# Mutating a minibinder against GMP synthase subunit A

A lone tryptophan sat on a strand in the binding site of the target, GMP synthase [glutamine-hydrolyzing] subunit A from Halobacterium salinarum. The site also took in other aromatic residues and a helix bearing histidines and arginines. A 92-residue minibinder was mutated against this surface. All structures and binding outcomes were computed rather than measured.

Target sequence: MTHILVVDNHGQFTHLEHRLLRDMDGVTVDLTDNTTPPADIDADGLVLSGGPTMADIGHCREYLTLDVPILGVCLGHQLIADELGGRIEAGDYGGYADVTVSISDADDPLVGSLAPDTRVWASHADEVVAVPDGFTITAESDICGVEAMGDTDRDLYGVQWHPEVAHTEEGEAVFENFVAICE

Starting binder sequence: SRLEELLNRRRNRENIRAFAALVQEAYEAGDMERAAEAIYADGVKLEKKLHMSPEAFKVIELINRAIYLIDQGELTPEAVERFLAEVREVLQ

Modelled complex:
């Protein structure tokens, strides 16, 4: 059994992330608030949810020092980049759209199986414009140069799109691949 | 196309109304097990039918918050009533 903890940054799809992981064979999942003390975190991996603002991410910066794999989704992707020395900027994209994402690293353990491209649902105002040291850009699109990133040495990964929604092509595969990283 | 977008929005709203009616009927009957089943089973089916839009995403959010309450054994009549009110607000 692989135990995953979904950290709630008050995102629109946090509970959908929980449901998809709960339904996976060999996975147990709990939902926790982003104010849960880092010392109380006990899991095989963390998913950092999306949310409305970087001003309300609780202890997520401290969670990045825990010795477990971490996947950041949307805001969670951005907070990883921001904390570890990347850069976030407001993008020109400010709405909801389906987007074609090109997978630039077919060997990446999180998104490589989606190569050469996949159609995703995206909803964000900000974007990662520079990845931190040690990270590789693993996916990109015409509207966002860092759709996915990862550091396989630390097992830290992020995606800017929403793999948890039904209209994202192969979205469950992203979570399945993350669980495999955690095993 | 613009016509296709308008038709998709109308189809979304029709599907959301039909789903809400199933939950409303169970709620009015006082049948919390039926309400929970409708939210879970019919809600997951609805997610797959919706054409993506801000309205669709809001309904998906509401469904999955309610499913979480079901999983925790915490779906009360008050929670169902609030769920239905919020879904109706999306349809305004």
């Amino acid at each position: 059994m692989t135990h995953i903890l979904v950290v709630d940054n008050h995102g629109q799809f946090t509970h959908l992330e929980h449901r998809l992981l709960r339904d996976m064979d060999g996975v147990t999942v709990d939902l926790t608030d982003n104010t849960t003390p880092p010392a109380d975190i006990d899991a095989d991996g963390l998913v950092l949810s999306g949310g409305p603002t970087m001003a309300d991410i609780g202890h997520c910066r401290e969670y990045l020092t825990l010795d477990v794999p971490i996947l950041g989704v949307c805001l969670g992707h951005q907070l990883i980049a921001d904390e570890l020395g990347g850069r976030i900027e407001a993008g020109d994209y400010g709405g909801y759209a389906d987007v074609t994402v090109s997978i630039s690293d077919a060997d990446d353990p999180l998104v490589g199986s989606l190569a050469p491209d996949t159609r995703v649902w995206a909803s964000h105002a900000d974007e990662v414009v520079a990845v931190p040291d040690g990270f590789t850009i693993t996916a990109e699109s015409d509207i966002c140069g860092v759709e996915a990133m990862g550091d396989t040495d630390r097992d830290l990964y992020g995606v800017q799109w929403h793999p948890e929604v039904a209209h994202t092509e192969e979205g469950e595969a992203v979570f399945e691949n993350f669980v495999a990283i955690c095993e | 196309s613009r016509l296709e977008e308008l038709l998709n929005r109308r189809r979304n709203r029709e599907n959301i109304r039909a789903f809400a009616a199933l939950v409303q009927e169970a709620y009015e009957a006082g049948d919390m097990e039926r309400a929970a089943e409708a939210i879970y089973a019919d809600g997951v089916k609805l997610e797959k039918k919706l054409h993506m839009s801000p309205e669709a995403f809001k309904v998906i959010e509401l469904i999955n918050r309610a499913i979480y309450l079901i999983d925790q054994g915490e779906l009360t009549p008050e929670a169902v009533e609030r769920f239905l009110a919020e879904v109706r607000e999306v349809l305004q």

The binder's third helix supplied most of the starting interface. Its Phe57 lay against the target's Phe13, Tyr96, Trp121 and Val165, while its Asn64, Tyr68 and Asp71 followed the target helix carrying His15, Arg19 and Arg22. From the binder's second helix, Glu47 and Tyr40 reached those arginines. Each variant was made from the working design, the best one so far, and compared with it.

## V44I

With V44I, in the second helix, the variant was expected to bind about as well as the starting design. Val44 had only grazed the target's Arg19, whereas the larger isoleucine rested against it. Elsewhere, the binder's Asp71 lost its packing with the target's Arg22. The mutation was not kept.

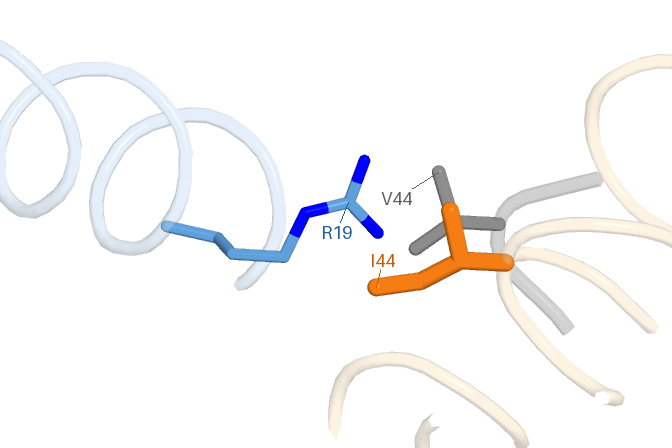
V44I beside the target's Arg19, with the old side chain in gray, the new one in orange and the target in blue. Only one of the repeated predictions is pictured each time, with dashes for its possible hydrogen bonds; the text follows the consensus of the predictions, so the two can differ.

## K58H

K58H, in the third helix, left predicted binding essentially unchanged. Lysine and histidine both merely brushed the target's Gln12, which suggested that neither contributed much from this position. Lys58 stayed.

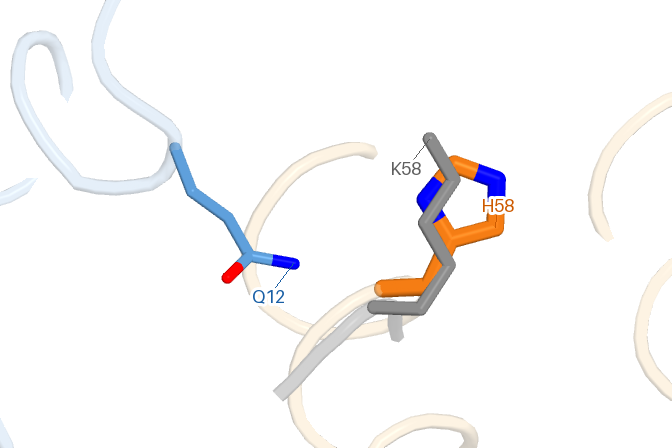
K58H and the target's Gln12.

## E61S

The E61S variant was expected to be neither a stronger nor a weaker binder. Glu61, in the third helix, had hydrogen-bonded to the target's loop residue Gln12. Serine stayed against that residue and bonded to its backbone, so one polar contact may have stood in for another. The working design retained glutamate.

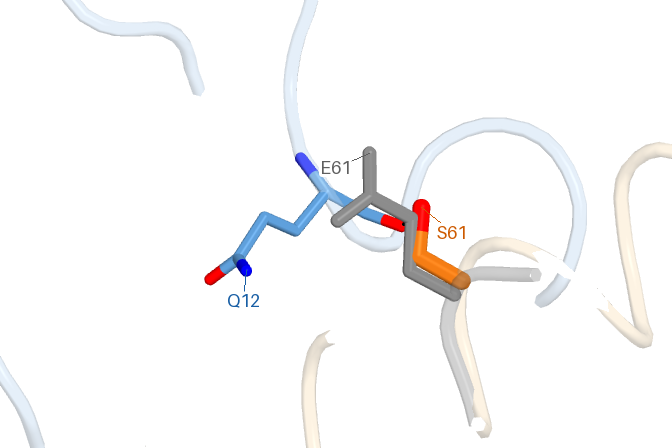
E61S next to the target's Gln12.

## P54K, E61Q and E89R

Together, P54K, E61Q and E89R were expected to make a weaker binder. Lys54 met the target's Tyr96 as proline had, and position 89, in the fourth helix, had no lasting target contact. Gln61 lacked glutamate's hydrogen bond to Gln12, and the backbone of the binder's Leu50 lost its bond to the target's His167. These losses may have mattered, but no single mutation could be blamed, and all were dropped.

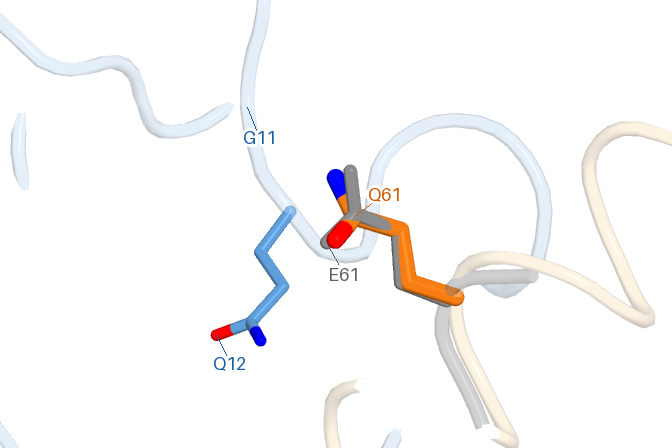
E61Q with the target's Gly11 and Gln12.

## N64W

N64W, midway along the third helix, was expected to give a far weaker binder. Asn64 had lain against the target's His15 and Leu16 and hydrogen-bonded to Arg19. Tryptophan touched all of these and Arg22, but the hydrogen bond disappeared and the binder shifted, also losing the bond from its Leu50 to His167. The bulky ring probably could not fit without displacing the binder, and it was discarded.

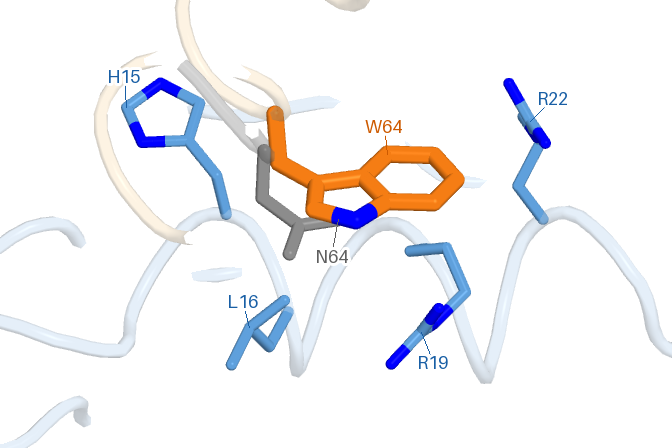
N64W among the target's His15, Leu16, Arg19 and Arg22.

## N64G

The N64G variant was expected to be a slightly stronger binder. Glycine, having no side chain, gave up the hydrogen bond to the target's Arg19 and scarcely reached His15 and Leu16. Lost contacts alone did not explain a gain, but alongside the tryptophan result they suggested that space here was tight. N64G entered the working design.

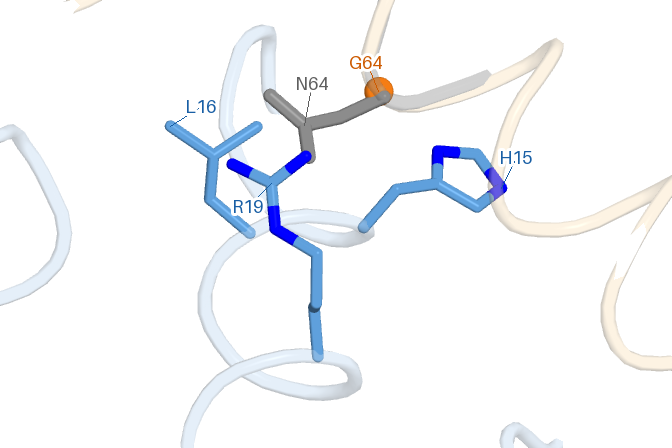
N64G facing the target's His15, Leu16 and Arg19.

## Y68H

With Y68H, a much weaker binder was expected. Tyr68, a turn further along the third helix, had spanned the target's His15, His18 and Leu31, whereas histidine reached only His15. The smaller, more polar ring apparently covered too little of this patch. New hydrogen bonds from the binder's Arg65 to the target's Gly11 backbone and His15 did not rescue the variant, so tyrosine stayed.

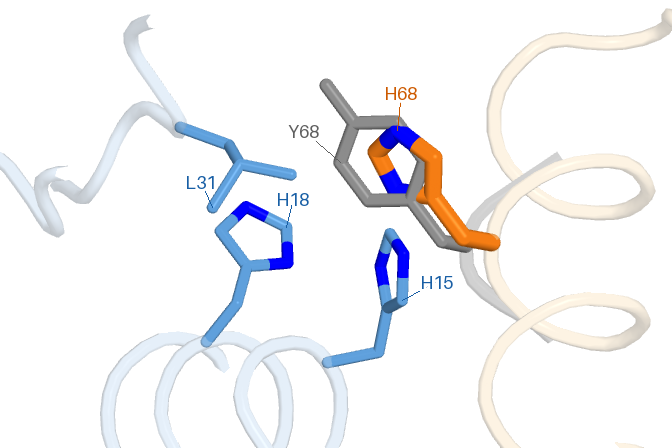
Y68H with the target's His15, His18 and Leu31.

## S53M, E61Q and Y68T

The variant combining S53M, E61Q and Y68T was expected to be a weaker binder. Loop position 53 hardly met the target's Tyr96 with either side chain. Gln61 again lacked the hydrogen bond to Gln12, and Thr68 lost the target's His18 and Leu31. This fitted a need for a large ring at position 68, although the effects could not be separated. None was carried forward.

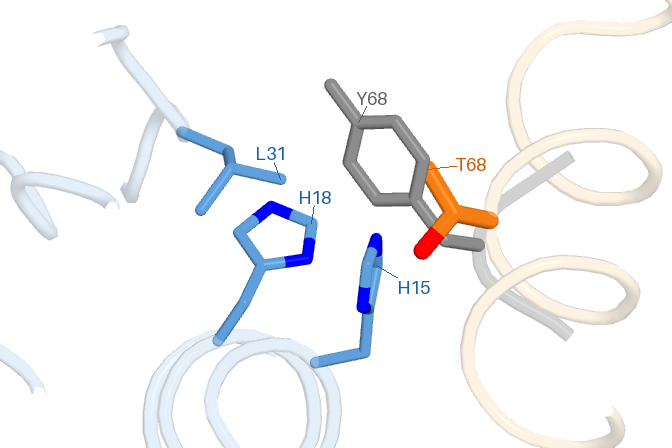
Y68T opposite the target's His15, His18 and Leu31.

## Y40E

Y40E, in the second helix, was expected to produce a stronger binder. Tyrosine had leaned on the target's Arg22 and hydrogen-bonded to it, and glutamate replaced those contacts with a salt bridge. Pairing a negative carboxylate with the positive arginine plausibly helped in this setting. The working design now carried Y40E and N64G.

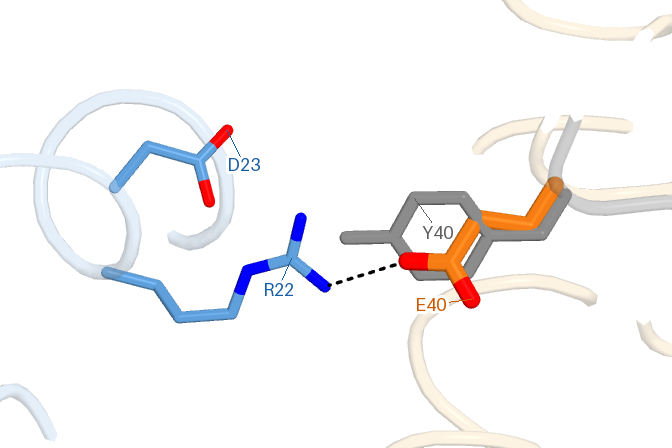
Y40E near the target's Arg22 and Asp23.

## R65K

After R65K, in the third helix, binding was expected to be much the same. Lysine preserved both the positive charge and the contact with the target's His15. The binder's Asp71 lost its salt bridge to Arg22, and its Glu61 the hydrogen bond to Gln12, yet why this cost so little was unclear. Arg65 was retained.

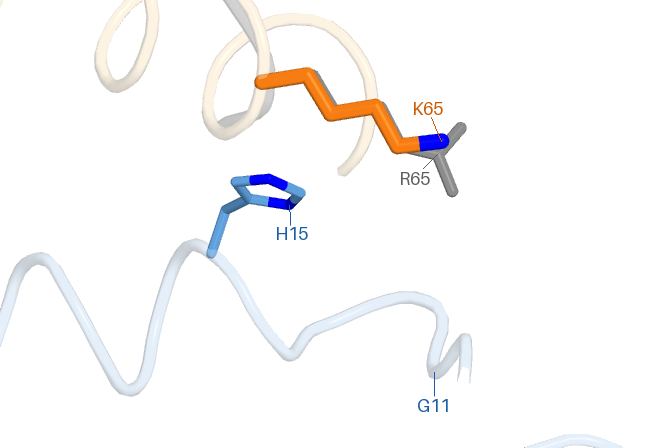
R65K alongside the target's Gly11 and His15.

## E28D, V44I and F57M

A stronger binder was expected from E28D, V44I and F57M together. Position 28, in the first helix, made no persistent target contact, while Ile44 again settled against Arg19. In the working design, Phe57 had touched the target's Phe13, Trp121, Val165 and His167, with a backbone hydrogen bond to Gln12. Met57 instead nestled against Gln12, Phe13, Tyr96 and Trp121.

Nearby, the binder's Met52 gained contact with Val165, and its Ile60 with Phe13. Flexible methionine may have fitted the aromatic cluster more easily than a rigid ring, but this variant alone could not assign credit. All three mutations were adopted.

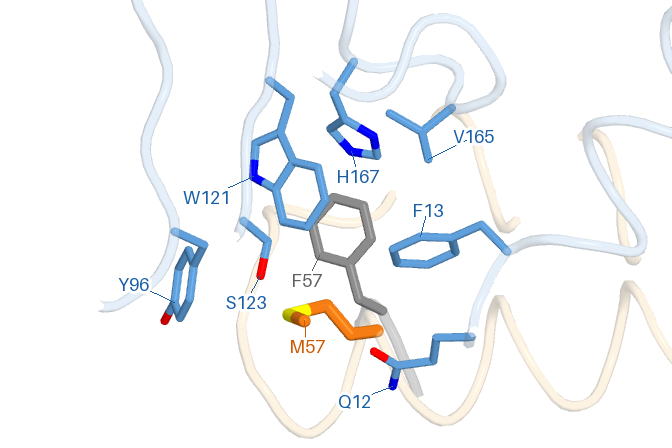
F57M amid the target's Gln12, Phe13, Tyr96, Trp121, Val165 and His167.

## E40Y

The reversion E40Y was expected to yield a comparable binder. Tyrosine exchanged the salt bridge with the target's Arg22 for a hydrogen bond, and the binder's Arg9 gained a hydrogen bond to the target's Tyr96. Glutamate's earlier advantage therefore seemed to depend on the surrounding sequence. Glu40 remained in place.

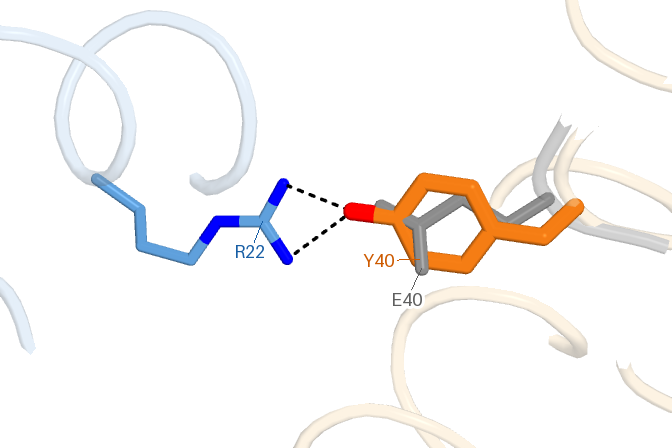
E40Y beside the target's Arg22.

## L50S, M52I and S53F

Mutating the loop before the third helix with L50S, M52I and S53F was expected to give a weaker binder. Ser50 kept the hydrogen bond to the target's His167, which used the binder's backbone. Ile52 held on to Trp121 and His167 but lost Val165, and Phe53 found no stable partner. The binder's Met57 also lost touch with Gln12 and Tyr96, so the altered loop may have disturbed neighbouring packing. The set was rejected, with individual effects unresolved.

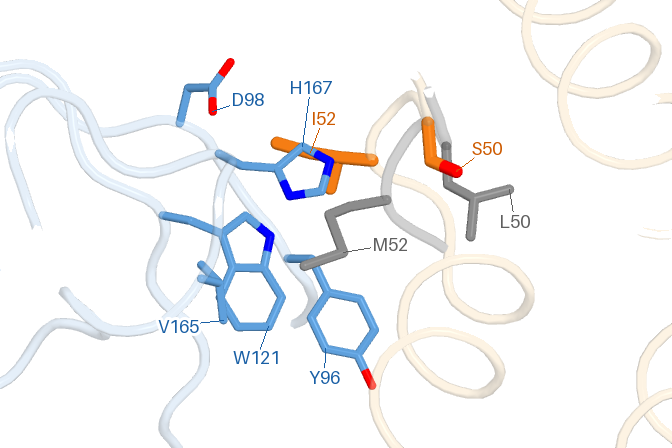
M52I and L50S with the target's Tyr96, Trp121, Val165 and His167.

## E61S

Made in the updated working design, E61S again left the expected binding strength about level. As before, serine hydrogen-bonded to the backbone of the target's Gln12, suggesting that this position did not require a negative charge. Glutamate was kept.

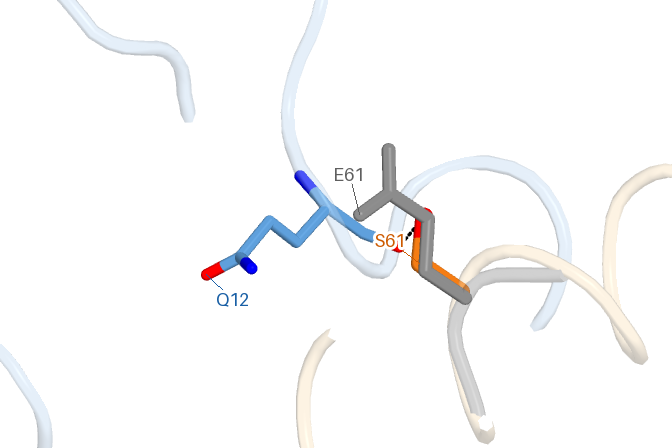
E61S and the target's Gln12.

## M57F

With M57F restoring phenylalanine, the variant was expected to be a weaker binder. The ring touched the target's Phe13 and Tyr96 but not Trp121, while the binder's Met52 lost Val165 and its Ile60 lost Phe13. New hydrogen bonds from the binder's backbone to Gln12 and Tyr96 did not compensate. This single reversion supported a contribution from Met57 itself, probably through better packing, and methionine stayed.

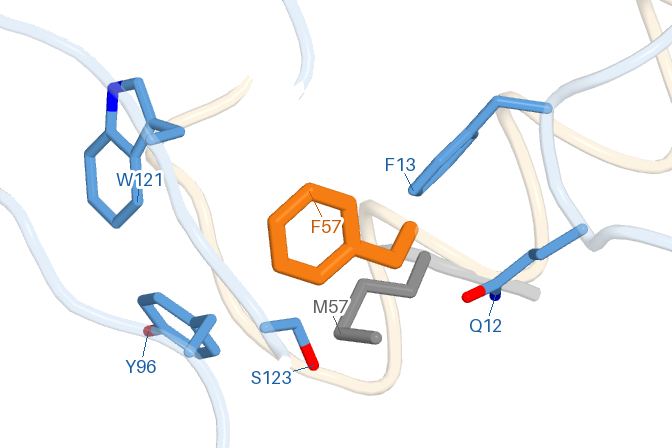
M57F among the target's Gln12, Phe13, Tyr96, Trp121 and Ser123.

## The design with E28D, Y40E, V44I, F57M and N64G

The best design overall carried these five mutations. It was expected to be a far stronger binder than the starting design, and its interface was predicted with confidence.

Final binder sequence: SRLEELLNRRRNRENIRAFAALVQEAYDAGDMERAAEAIEADGIKLEKKLHMSPEAMKVIELIGRAIYLIDQGELTPEAVERFLAEVREVLQ

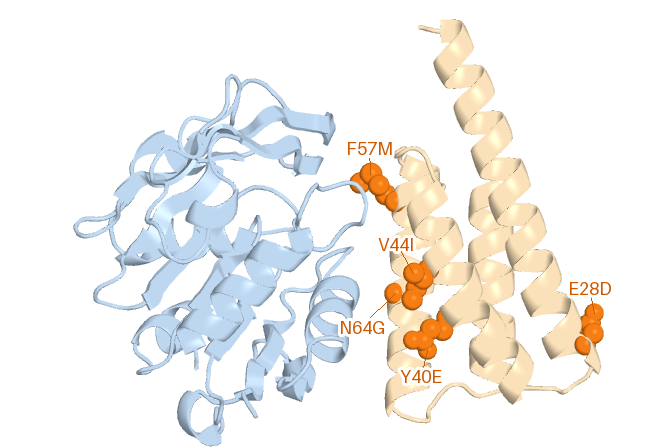
The final complex, with the target in pale blue, the binder in pale orange and the mutated side chains as orange spheres.

## What the predictions favored

At the target's aromatic cluster, the predictions favored flexible hydrophobic side chains. The binder's Met57 was the best-supported choice, lying against Phe13, Tyr96 and Trp121, with its Met52, Pro54 and Ile60 completing the packing. The backbone at binder position 50 bonded to His167, and either glutamate or serine at position 61 supplied a hydrogen bond to Gln12.

Along the target's helix, they favored a large aromatic residue, the binder's Tyr68, over His15, His18 and the neighbouring strand's Leu31, and little bulk at binder position 64. The target's Arg19 paired with the binder's Glu47 and rested against its Ile44 and Ile67. Arg22 paired with the binder's Asp71 and Glu40, although tyrosine served about as well at position 40 in the final design.

The clearest things to avoid were tryptophan at binder position 64 and histidine at 68. The predictions also disfavored returning to Phe57 and, with less certainty about the cause, the combined mutation of loop positions 50, 52 and 53 and the combinations containing Gln61.